Mutating a nanobody against a Nocardia YbaB/EbfC protein

The target was a YbaB/EbfC family DNA-binding protein from Nocardia: MIESMDDLEGLVRRQLYRMQGFSEDVARVRAREVSEDGAIAVEVDGNGALRNLEFSGDISRMSPEEFERVLVDTANAAAQQAFARLSELITDFNGERSEQVGG

The starting nanobody, numbered sequentially along its chain, was: EVQLQESGGGLVQAGGSLRLSCAASGSTFSNYVAGWYRQAPGKQREVVAVILVDGSPGYVDSVKGRFTISRDNAKNTVYLQMNSLKPEDTAVYYCNVFDRFFFGMKEWGKGTLVTVSS

Structure prediction before any mutation:
């Protein structure tokens, strides 16, 4: 049936757009955290990989060990935030988003 | 185990430039955040610049715009290009590495001395 073949083509095209949109959303996941003292800001991607660093005024007063600890703690906090955003995208893609709002 | 060796220091007049190198051996260098640190006489060692695994840099304010950190993972080497040098930049410069998931700063090497005359 010609109308049946047009319906199939439409379903395939919509699924392709939905998958492409999800892939783009995953690739755009970023999360940013700032350390408690404001000296270090970290941005990570959806894999938790470090993407950007910003330093402010008092960083030079930190020992190297303090600097490493604060950077790592801030990066881990950002990664947890990025993973939460990725989890939301997966849930929304699978269509379970509405049941979790009341919860 | 990663073993690090700094080089490229020397005596230079204010306004001059130097390029420091940090050569790594032993194991994969490309999976670490790398950093340059410095210690002036009588002062605490301080961070100068870091470079992420993907090549994104971070700088302290006192060197921003003058210093450029870079990495060449094929050569297991991290560089610090220092331009517009000031007497305040006089210090022993050290490199080190660490992993975001594991505190991995290694024992400090001997460093490389940079002296900037006025």
């Amino acid at each position: 049936m010609i109308e049946s073949m047009d319906d199939l083509e439409g379903l395939v095209r919509r699924q392709l757009y939905r998958m492409q949109g999800f892939s783009e959303d995953v690739a755009r996941v970023r999360a940013r955290e700032v350390s408690e003292d404001g000296a270090i800001a970290v941005e990570v991607d959806g894999n938790g990989a470090l993407r950007n660093l910003e330093f402010s005024g008092d960083i030079s007063r930190m020992s190297p060990e303090e600097f490493e600890r604060v950077l790592v703690d801030t990066a881990n906090a950002a990664a947890q935030q990025a993973f939460a955003r990725l989890s939301e995208l997966i849930t929304d893609f699978n269509g379970e988003r509405s049941e979790q709002v009341g919860g | 185990e990663v073993q690090l060796q700094e080089s490229g220091g020397g005596l230079v007049q204010a306004g001059g430039s130097l390029r420091l190198s940090c050569a790594a051996s032993g194991s994969t260098f490309s999976n670490y955040v790398a950093g340059w640190y410095r210690q002036a006489p009588g002062k605490q060692r301080e961070v100068v610049a870091v470079i992420l695994v993907d090549g994104s840099p971070g700088y302290v304010d006192s060197v921003k715009g003058r210093f450029t950190i870079s990495r060449d993972n094929a050569k297991n080497t991290v560089y610090l290009q220092m331009n517009s040098l000031k007497p305040e930049d006089t210090a022993v410069y050290y490199c080190n590495v660490f992993d975001r998931f594991f505190f991995g700063m290694k024992e400090w090497g001997k460093g490389t001395l940079v002296t900037v005359s006025s």

All structures and binding outcomes described here were predicted, and none was measured.

Trial 1 introduced L52M in CDR2 and F98Y in CDR3, and the variant underperformed the starting design in silico. The binder's Leu52 had lain along target residues Leu50 to Leu53, while Phe98 rested against Phe67, Glu68 and Leu71 of a target helix. The variant could not be placed reliably, so neither mutation could be singled out. The starting design remained the incumbent, the best so far.

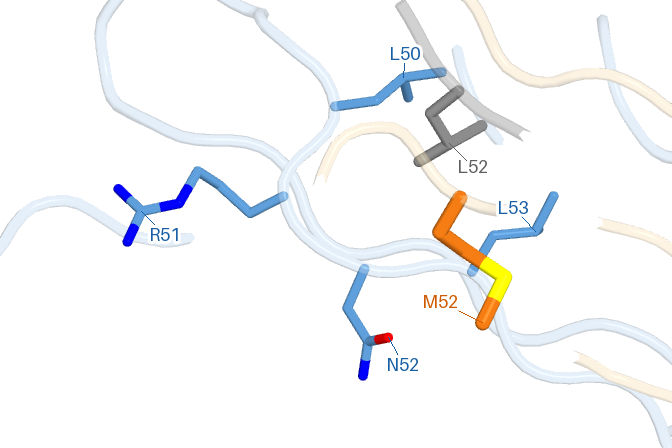
L52M beside target Leu50 to Leu53, with the old side chain gray, the new one orange and target residues blue. Dashes in these pictures mark polar contacts in a single prediction; the text counts only contacts that most of the models share.

Trial 2 combined L52F, S56N and F98L, and the calculation disfavored it. The same two hydrophobic positions changed shape, along with CDR2 Ser56, which had only grazed target Arg51. No dependable pose emerged to explain the loss.

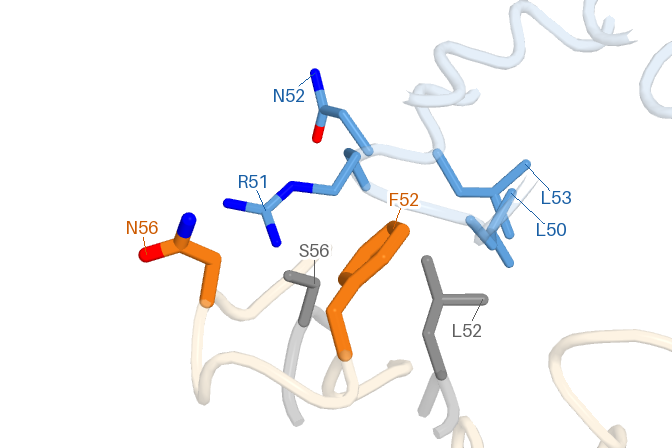
L52F and S56N beside target Leu50 to Leu53.

With V50F, G58E and Y59W in trial 3, the modelled interface deteriorated. The binder's Val50 had sat against target Leu53, Phe55 and Phe67, with Gly58 and Tyr59 at the margin of Phe55. All three CDR2 side chains grew, possibly crowding this surface, but the pose was too uncertain to tell.

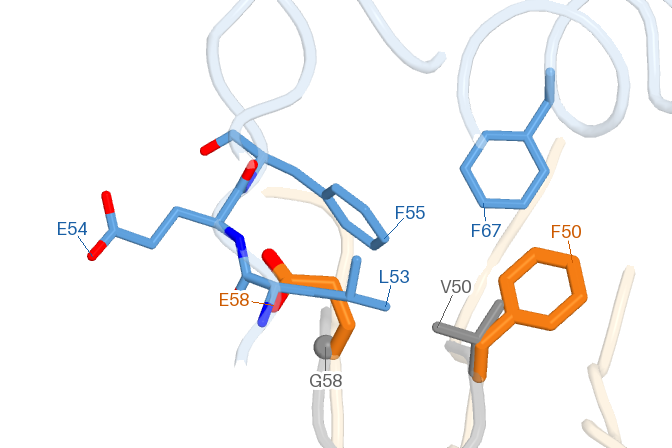
V50F and G58E superposed on the earlier pose, with target Leu53, Glu54, Phe55 and Phe67.

Trial 4 paired S56N with F102W, and the modelled interaction got stronger. The longer Asn56 hydrogen-bonded to target Asn52. In CDR3, Phe102 had merely brushed target Glu68, whereas the broader Trp102 covered the nonpolar Leu50, Val72 and Ala75. Either contact could have helped, and both mutations entered the incumbent.

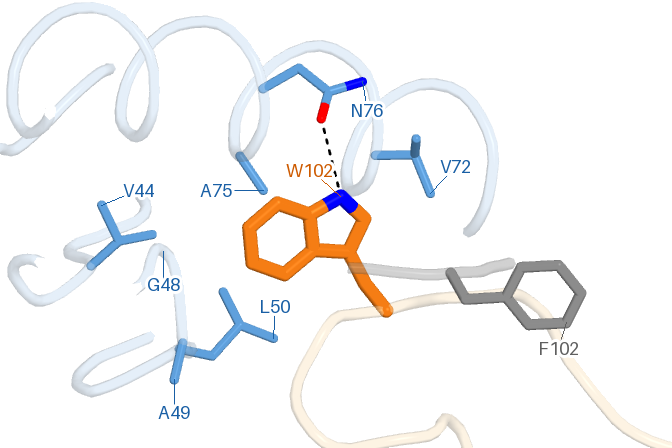
F102W, with the old binder superposed on the new pose, near target Leu50, Val72 and Ala75.

Trial 5 made F101N, W102Y and F103Q in CDR3, and the variant outperformed the incumbent in silico. Tyr102 kept the contacts with target Leu50, Val72 and Ala75 and added a hydrogen bond to the backbone of Gly48. Asn101 gave up a contact with target Ala49, while position 103 had no lasting contact before or after. Polar residues may have suited these two positions, though their contribution was not isolated. All three mutations were kept.

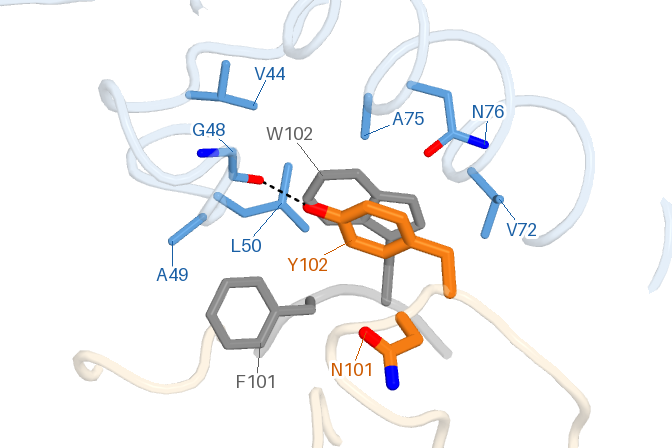
W102Y and F101N near target Gly48, Ala49, Leu50, Val72 and Ala75.

Trial 6 tested G58L alone, and the modelled interface deteriorated sharply. Gly58 had been just within reach of target Phe55, and with leucine there the binder had no reliable placement. The gap was probably too tight for a branched side chain.

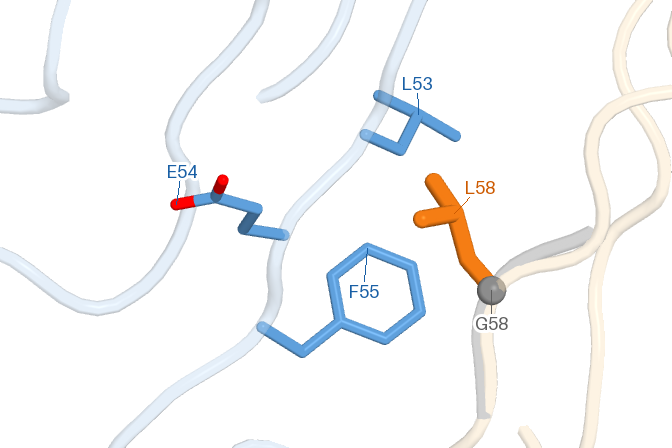
G58L superposed on the earlier pose, with target Leu53, Glu54 and Phe55.

L52H, in trial 7, was strongly disfavored by the calculation. The leucine had fitted along target Leu50 to Leu53, and histidine yielded no trustworthy pose. A flat, polar ring seemed a poor substitute for an aliphatic side chain on this stretch.

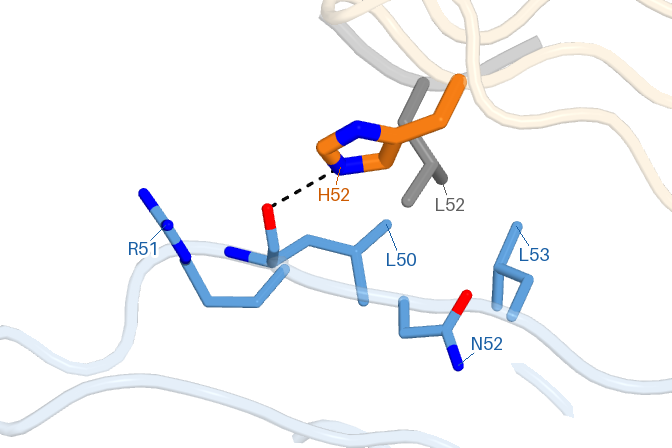
L52H beside target Leu50 to Leu53.

Trial 8 brought G58I together with Y102W and underperformed badly in silico, leaving the pose unresolved. Tryptophan removed the hydroxyl that could bond to target Gly48, but it had been accommodated in trial 4. Suspicion therefore fell more on Ile58, another bulky residue facing target Phe55.

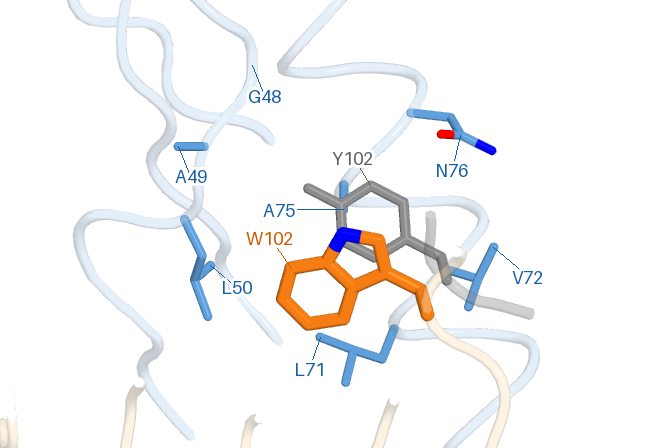
Y102W near target Gly48, Leu50, Val72 and Ala75.

In trial 9, V33A, G58D and Y59E made the modelled interaction much weaker. CDR1 Val33 had only skimmed target Leu50, as Gly58 and Tyr59 had Phe55. Two carboxylates beside an aromatic surface were plausibly costly, although no credible pose was available to show it.

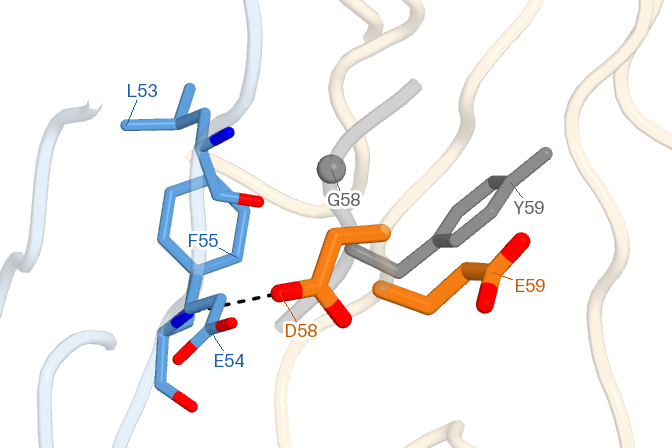
G58D and Y59E near target Leu53, Glu54 and Phe55.

Trial 10 joined L52M to Y102I, and the calculation disfavored the pair. Met52 still met target Leu50 and Leu53 but no longer Arg51 or Asn52. Ile102 lay against target Arg69 and Val72, without tyrosine's hydrogen bond. The binder's Asn96 gained a hydrogen bond to target Glu68, but Gln44 lost contact with target Ser63, and Met105 with Pro64 and Glu68. These scattered losses apparently outweighed the gain.

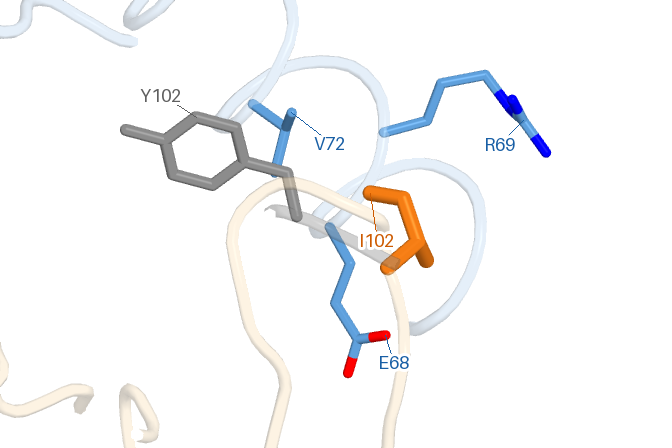
Y102I, with the old binder superposed on the new pose, near target Glu68, Arg69 and Val72.

The mutations of trial 11 were N56V, G58R and Y59F, and the modelled interface deteriorated severely. Valine could not replace the side-chain hydrogen bond that Asn56 then made to the backbone of target Arg51, and arginine again put bulk near Phe55. With the pose uncertain, both remained only possible causes.

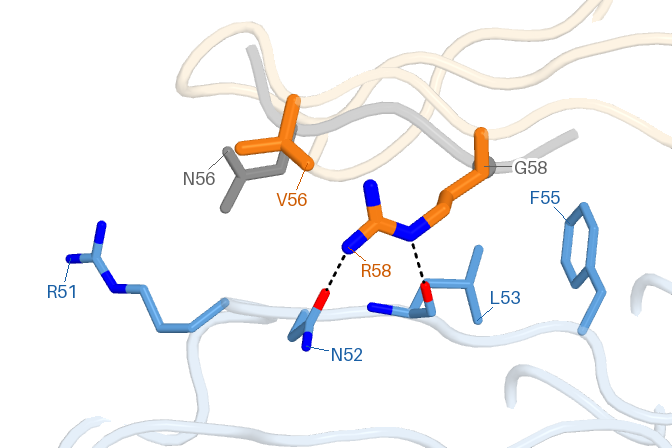
G58R and N56V near target Arg51, Asn52, Leu53 and Phe55.

Trial 12, with L52R, G58I and F98Q, underperformed in silico. The binder adopted a different pose. Arg52 left the target strand and hydrogen-bonded to the backbone of Ile59 and Met62, while Ile58 moved onto target Phe67, Glu68 and Leu71. Gln98 left that helix to bond with the backbone of Leu53 and Phe55. The new hydrogen bonds seemingly did not repay the loss of the original hydrophobic fit.

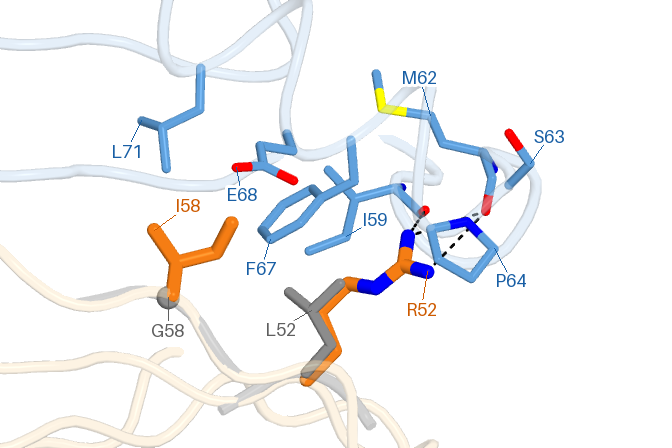
L52R and G58I, with the old binder superposed on the new pose, near target Ile59, Met62, Phe67, Glu68 and Leu71.

Trial 13 made the single mutation Y102R, and the modelled interface improved. Position 102 left target Gly48, Leu50 and Ala75 to lie along Glu68, Arg69 and Val72. The binder's Arg100 now rested on target Ala75, although Leu52 lost touch with Arg51. Arginine's long, positive side chain may have suited the neighborhood of Glu68 while leaving room for Arg100. This variant became the incumbent.

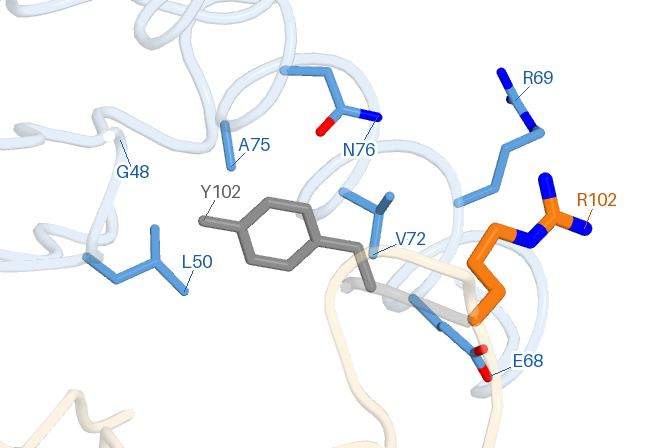
Y102R near target Gly48, Leu50, Glu68, Arg69, Val72 and Ala75.

G58A followed in trial 14 and was favored by the calculation. The new methyl group nestled against target Leu53 and Phe55, and the binder's Leu52 regained its contact with Arg51. Every larger residue tried at position 58 had belonged to a losing variant, which suggested room for a methyl group and little more. Ala58 was carried forward.

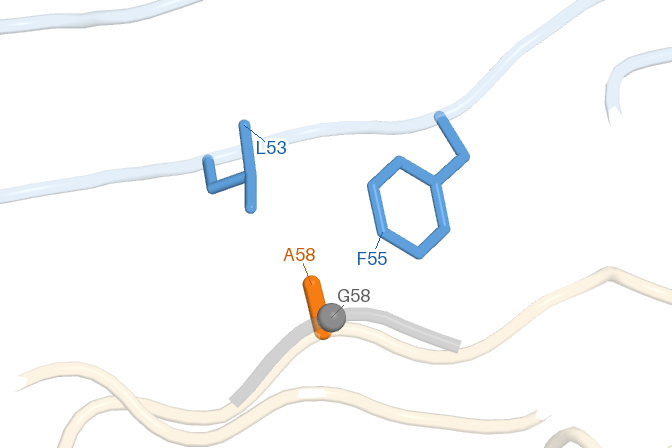
G58A beside target Leu53 and Phe55.

Trial 15 combined L52Y, R100I and R102Y, and the modelled interaction got far weaker. Arg100 had hydrogen-bonded to target Asn76 and the backbone of Gly48 and Ala75, whereas Ile100 offered only nonpolar contact with Leu50, Leu71, Val72 and Ala75. Arg102 had by then only grazed target Glu68, and Tyr102 found no stable partner. Tyr52 retained just target Leu50, and the binder's Asp54 and Asn56 lost their salt bridge and hydrogen bond to Arg51. New contacts from Val33 to target Leu71 and Gln103 to Val72 evidently did not compensate.

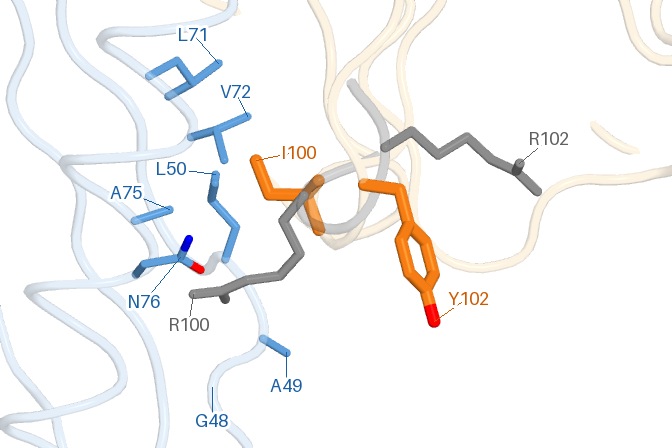
R100I and R102Y near target Gly48, Leu50, Leu71, Val72, Ala75 and Asn76.

Trial 16 tested L52Y by itself, and it underperformed the incumbent in silico. Tyr52 again touched only target Leu50. The salt bridge from Asp54 to target Arg51 disappeared, as did the hydrogen bond from Asn56 to Asn52, suggesting that the ring held CDR2 away from the strand. The loss was smaller than in trial 15, so the CDR3 mutations had probably added to the damage there.

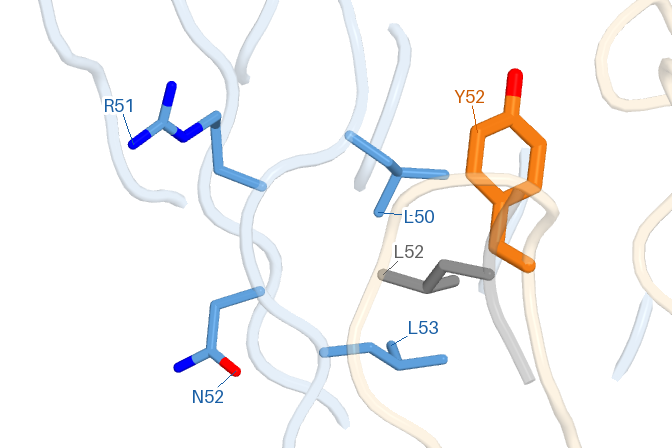
L52Y beside target Leu50 to Leu53.

The best design overall came from trial 14 and carried S56N, G58A, F101N, F102R and F103Q. It far outperformed the starting design in silico, with a confidently predicted interface. Its sequence was: EVQLQESGGGLVQAGGSLRLSCAASGSTFSNYVAGWYRQAPGKQREVVAVILVDGNPAYVDSVKGRFTISRDNAKNTVYLQMNSLKPEDTAVYYCNVFDRNRQGMKEWGKGTLVTVSS

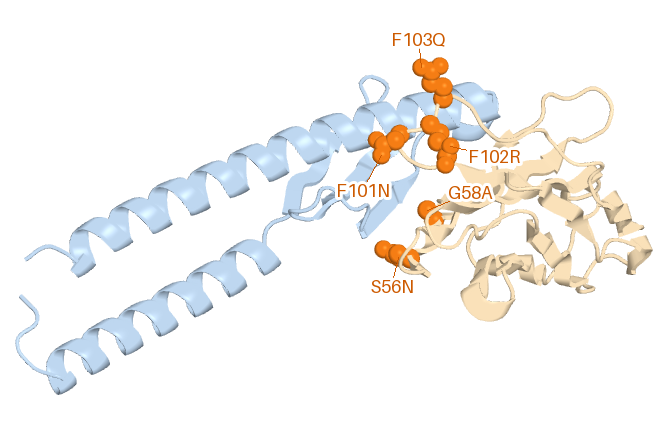
The final complex, with the target pale blue, the binder pale orange and side chains that differ from the start as orange spheres.

Against this target, the predictions favored a closely fitted CDR2 along the strand from Arg51 to Phe55. The binder did best with leucine at 52, the acidic Asp54 opposite target Arg51, and the amide of Asn56 bonding to Arg51 and Asn52. Small nonpolar residues, Val50 and Ala58, suited the surface around target Phe55.

On the target helix, the favored design placed the aromatic Phe98 against Phe67, Glu68, Leu71 and Val72, and used Arg100 for hydrogen bonds to Asn76 and the backbone of Ala75 and nearby Gly48. Arginine was preferred at 102 despite its marginal final contact, and polar residues were acceptable at 101 and 103. Framework residues Tyr37, Arg45 and Trp108 joined Met105 around target Pro64, while Val47 and Val60 covered Ile59, though none of these was varied.

The predictions argued most clearly against anything larger than alanine at 58 and against a ring in place of Leu52. Replacing Val50, Phe98 or Arg100 was also disfavored, but only ever in combination with other mutations.